Target, a DUF559 domain-containing protein from Parviterribacteraceae bacterium J379: MPAGAGIARLRQYTRRYAHLPMGRTKSDAEALGLAVLDGVGIRIPSVNIKVAGEEADYVWHDARWIVEIDSRRWHHPAEDARKTAVWEHAGWTVRRVLSDDVYDRPHRLLAAIPPHLHQ

Starting nanobody: QVQLQESGGGLVQAGGSLRLSCTTSGLTSGIIVISWFRQAPGEEREFVGAIVLRDGSTDYADSVKGRFTISRDNAKNTFYLQMNSLKTEDTAVYYCAAFKRPAGSPTELILYWGQGTQVTVSS

The site was mostly helical. On one side lay the target's Y103 to A111, with R105, P106 and H107 facing the nanobody's CDR1 and CDR2. On the other, CDR3 reached across the helix running from D28 to V40, toward R16 and Y17.

Every structure and binding verdict here came from computation, and none was measured. Numbering is sequential along each chain, with no antibody scheme, and edits always refer to the binder. Each round was compared with the working design, meaning the best one up to that point.

## Round 1: V33R, D59G

Under V33R and D59G, the predicted interface became far weaker, and the starting sequence remained the working design. V33 in CDR1 had rested against target H107, while D59 in CDR2 had hydrogen-bonded to that histidine and formed a salt bridge with target R108. The variant could not be placed reliably. Adding a positive charge and removing a negative one near two target arginines may have been the trouble.

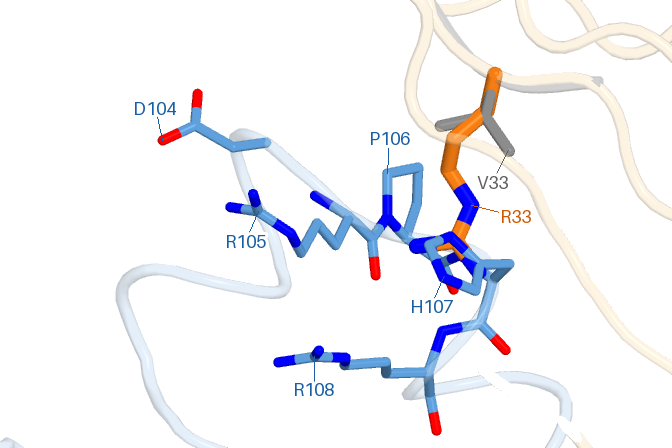
V33R laid onto the earlier pose beside target D104 to R108, with the old side chain gray, the new one orange and the target blue. The close-ups each come from a single predicted structure, whose polar contacts are dashed; the description keeps to bonds found in a majority of the models.

## Round 2: I32V, R54Y, D59G

The variant with I32V, R54Y and D59G showed a large predicted affinity loss and was dropped. I32 in CDR1 had leaned on target P106, R54 in CDR2 had only grazed target D104, and glycine again removed the acid at 59. With no trustworthy pose and several edits at once, the cause stayed open.

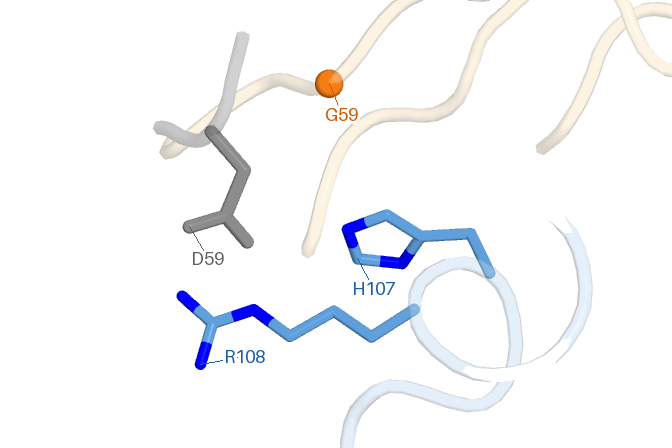
D59G with target H107 and R108.

## Round 3: V33E, F99W

With V33E and F99W, the modelled interaction was reinforced, and both edits entered the working design. E33 still touched target H107, but now hydrogen-bonded to it and reached P106 too. In CDR3, F99 had covered target P106, H107 and L110, whereas W99 kept P106 and turned toward V36 and V40. Glutamate plausibly suited the histidine and its basic surroundings, though the credit could not be divided between the edits.

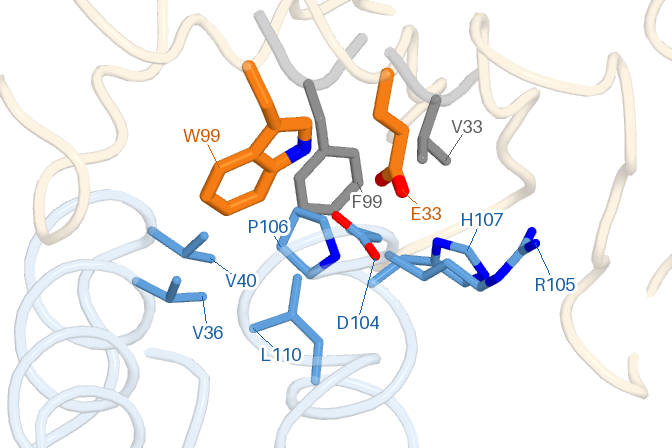
V33E and F99W among target V36, V40, P106, H107 and L110.

## Round 4: R54F, R101A, L111I

For R54F, R101A and L111I, binding was expected to fall steeply, so none was kept. R54 had by now formed a salt bridge with target D104. In CDR3, R101 had lain against target Y103 and hydrogen-bonded to its backbone, and L111 had covered target G39 and V40. No dependable pose emerged. Phenylalanine and alanine cannot make the arginines' polar contacts, which was one possible explanation.

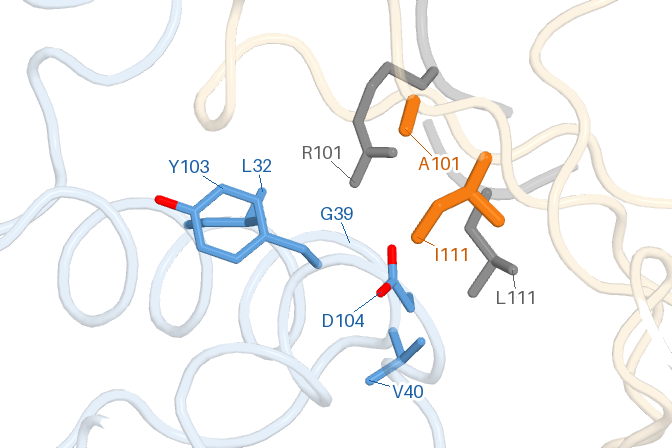
L111I and R101A near target G39, V40, Y103 and D104.

## Round 5: D55W, S57Y

D55W and S57Y reduced predicted target engagement and were discarded. Both CDR2 residues had held target R105, D55 through a salt bridge and S57 through a hydrogen bond. W55 hardly reached the arginine, and Y57 simply lay against it. Aromatic rings can pair well with arginine, but here they seemed a poor substitute for small polar partners.

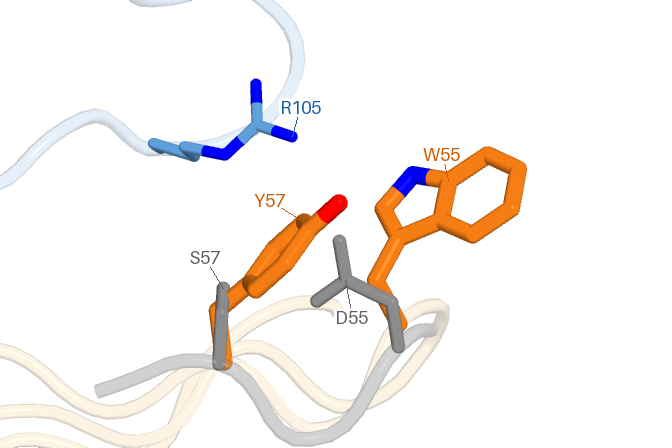
S57Y and D55W around target R105.

## Round 6: R54K, D59E

R54K and D59E looked binding-neutral in the prediction, and the working design stayed as it was. K54 kept the salt bridge to target D104 without sitting so close to the like charge of R105. E59 reproduced the aspartate's contacts with target H107 and R108. The same charges met the same partners, which fitted the result.

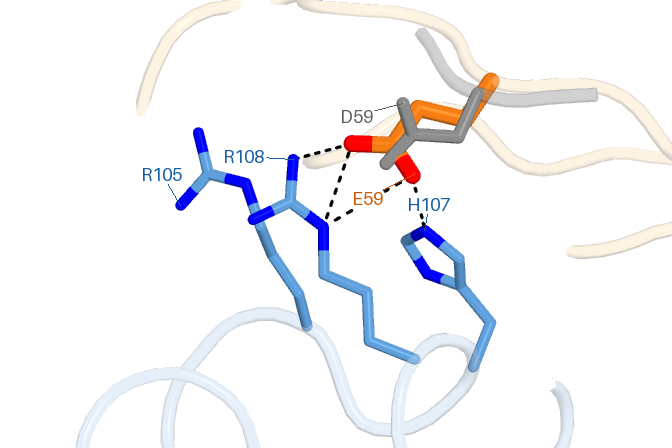
D59E beside target R105, H107 and R108.

## Round 7: D55F, S105V, L109V

Under D55F, S105V and L109V, the computed interface weakened, and the edits were set aside. F55 touched target D104 and R105 but gave up the salt bridge. In CDR3, V105 lost the serine's contact with target Y13. V109 kept target L32, exchanged P106 for A35 and V36, and made a backbone hydrogen bond to Y17. As in round 5, an aromatic had replaced D55, making the lost charge pair a reasonable suspect.

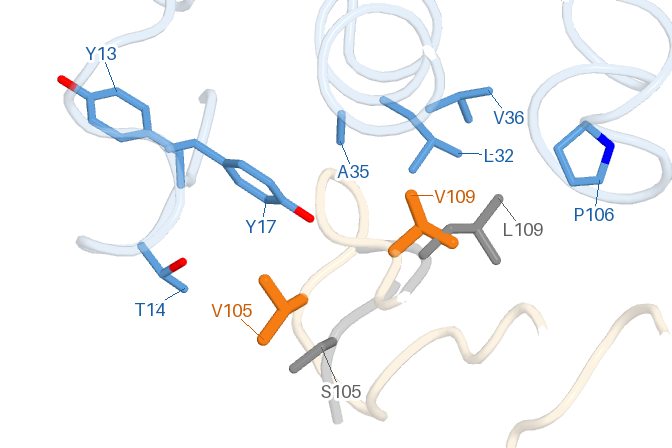
L109V and S105V with target Y13, Y17, L32, A35 and V36.

## Round 8: E33Y, R54K

E33Y with R54K gave a large loss of predicted affinity and was not carried forward. Y33 still touched target P106 and hydrogen-bonded to H107, while K54 no longer held D104 or anything else steadily. Since R54K had been tolerated in round 6, suspicion fell more on the tyrosine, which is bulkier than glutamate and uncharged. The contacts alone did not explain so large a drop.

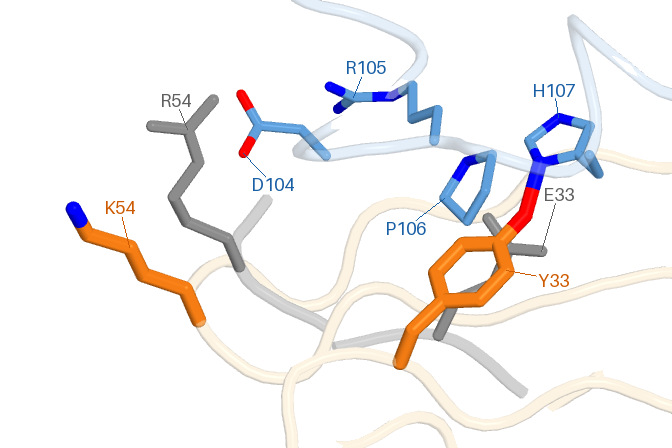
E33Y and R54K along target D104 to H107.

## Round 9: W99F, T107V, L111V

The CDR3 edits W99F, T107V and L111V strengthened the modelled interaction and became part of the working design. The restored F99 sat on target V40, P106 and L110, giving up V36, which binder L109 picked up. T107 had touched only target D28, but V107 also reached Y13 and A31. V111 kept target G39 and released V40.

Replacing threonine's hydroxyl with a methyl probably suited the nonpolar surface of Y13 and A31, although that edit was not isolated. The gain also suggested that tryptophan had not been essential in round 3.

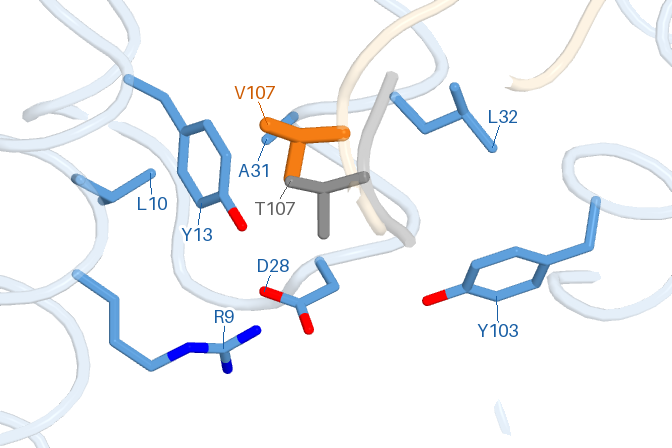
T107V among target Y13, D28, A31 and L32.

## Round 10: D59G, F99L

For D59G and F99L, the model expected binding to rise, and both were adopted. G59 lost the hydrogen bond to target H107 and the salt bridge to R108. L99 kept only P106 of the phenylalanine's target partners, while binder L109 shifted from P106 to A35.

These thinner contacts did not explain the gain. D59G had also appeared in rounds 1 and 2, so its effect may have depended on context. Perhaps E33, now bonding to target H107, had made D59 dispensable.

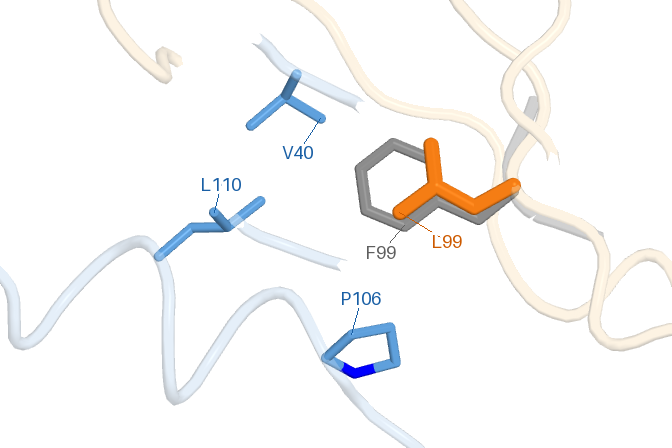
F99L with target V40, P106 and L110.

## Round 11: E33T, G59A, L109I

E33T, G59A and L109I lowered predicted engagement, leaving the working design unchanged. E33 had spanned target R105 to H107 and hydrogen-bonded to both the histidine's side chain and its backbone. The shorter T33 reached only P106. A59 touched target H107, and I109 kept the leucine's contacts while adding a backbone bond to target R16. Losing the glutamate's hydrogen bonds was the likeliest cost.

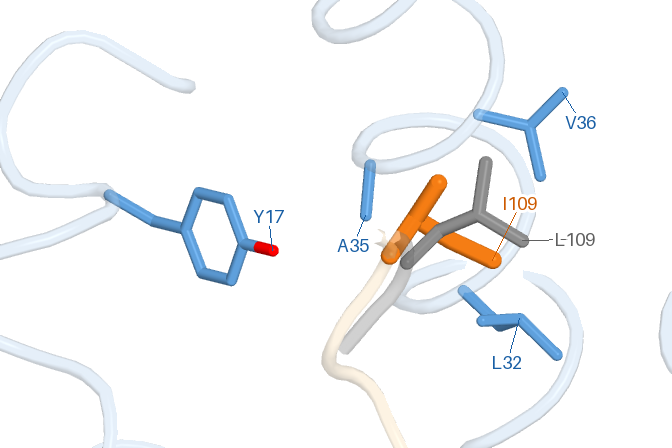
L109I against target Y17, L32, A35 and V36.

## Round 12: A50I, R101K

A50I and R101K seemed to hurt predicted binding badly and were rejected. A50 in CDR2 had sat directly against target H107, and R101 against Y103. The variant's placement was too uncertain to read new contacts. Isoleucine may have crowded the histidine, or lysine may have missed the flat guanidinium group that lets arginine lie along a ring.

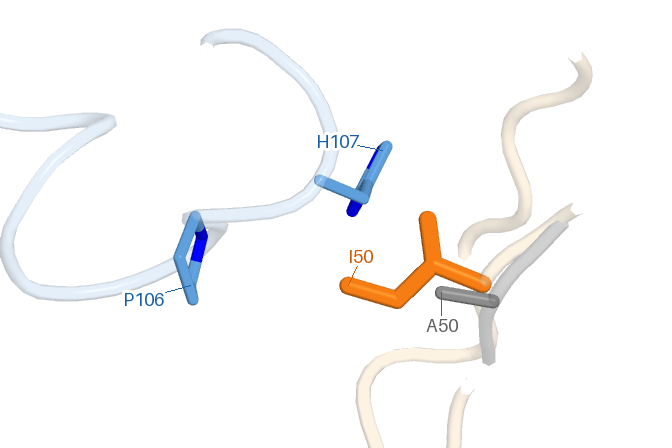
A50I laid onto the earlier pose next to target P106 and H107.

## Round 13: L99F, P106S, E108V

Under L99F, P106S and E108V, all in CDR3, the predicted interface became neither stronger nor weaker, so the working design stood. F99 regained target V40 and L110. The binder's proline had only skimmed the target, whereas S106 hydrogen-bonded to target D28. V108 touched target R16 in place of the glutamate's partner, Y17. The added contacts brought no net benefit, perhaps because a more flexible loop or the lost acid offset them.

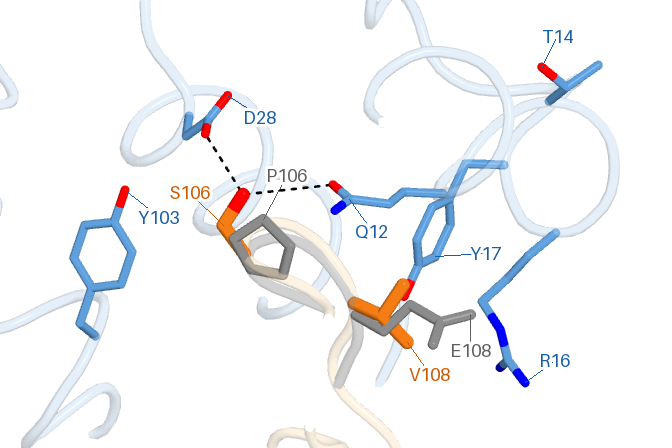
E108V and P106S near target R16, Y17 and D28.

## Round 14: V52R, G59L

The CDR2 variant with V52R and G59L lost predicted affinity and was dropped. V52 had been a neutral neighbour of target R105. R52 hydrogen-bonded to the backbone of target D104 but brought a positive charge close to R105, and binder E33 lost touch with that arginine. L59 added contacts with target H107, R108 and A111. Charge repulsion was a plausible cause, though bulk at 59 could also have contributed.

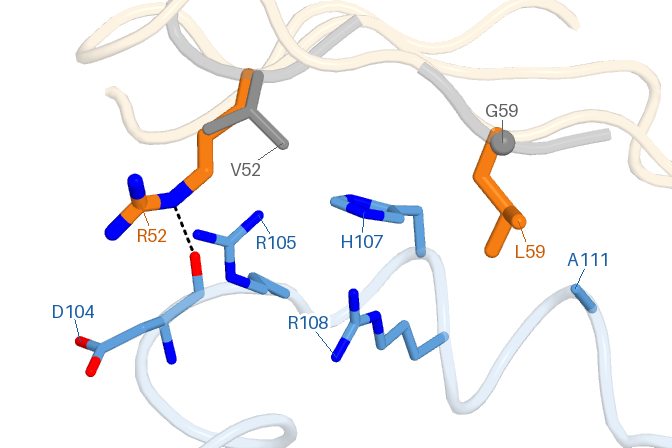
V52R and G59L beside target D104, R105, H107, R108 and A111.

## Round 15: T58S, L109H, I110T

With T58S, L109H and I110T, the modelled interaction was undermined, and none was retained. Position 58 in CDR2 hardly met target H107 either way. In CDR3, T110 gained a hydrogen bond to target R16 that isoleucine had lacked. H109 added a backbone bond there and kept target Y17, L32 and V36, but lost A35. Binder V107 also slipped off target D28 and A31. A polar ring probably suited this greasy helix face less well than leucine.

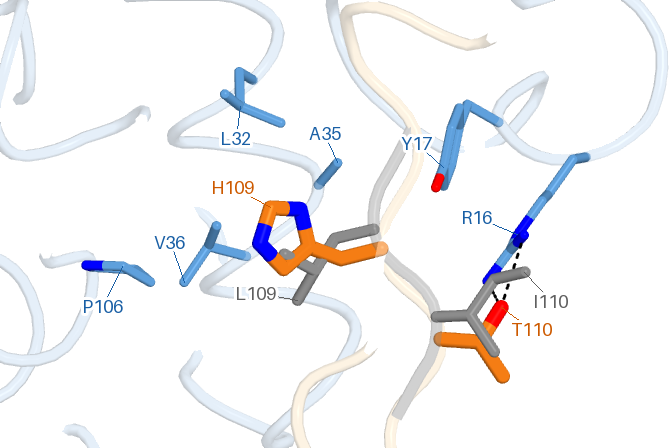
L109H and I110T with target R16, Y17, L32, A35 and V36.

## What the predictions favored

The best design overall came from round 10 and carried V33E, D59G, F99L, T107V and L111V. Its predicted binding was far better than the starting nanobody's, and its interface was modelled with confidence.

Final sequence: QVQLQESGGGLVQAGGSLRLSCTTSGLTSGIIEISWFRQAPGEEREFVGAIVLRDGSTGYADSVKGRFTISRDNAKNTFYLQMNSLKTEDTAVYYCAALKRPAGSPVELIVYWGQGTQVTVSS

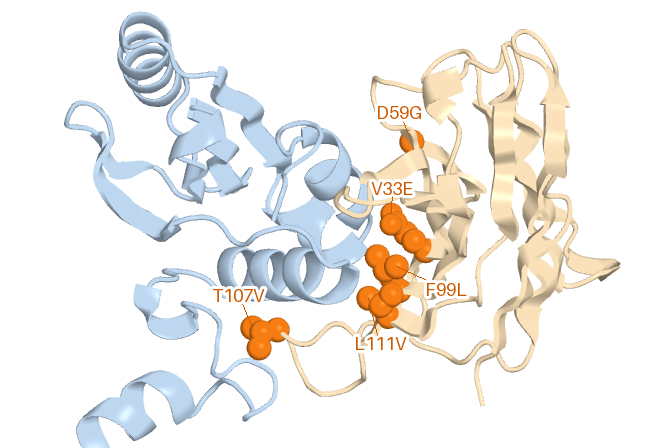
The whole final complex, with the target pale blue, the binder pale orange and side chains that differ from the start as orange spheres.

Edits always came in groups, so these preferences are inferences. Around target R105 to H107, the predictions favored acidic and small polar partners: E33 hydrogen-bonding to H107, with D55 and S57 holding R105. They favored keeping A50 small and, with E33 present, glycine at 59. Arginine at 101 stayed against target Y103 in every working design.

Across the target's D28 to V40 helix, they favored modest aliphatic side chains, namely V107, L109 and V111, with L99 on target P106 and phenylalanine tolerated there. Framework F37, F47 and W113, never edited, covered target V40, L110 and A111.

The predictions argued against arginine at 33 or 52, tyrosine or threonine at 33, aromatics at 55 and 57, bulk at 50, replacing R101, and histidine at 109. Matching charge and size to each patch seemed to matter more than adding contacts.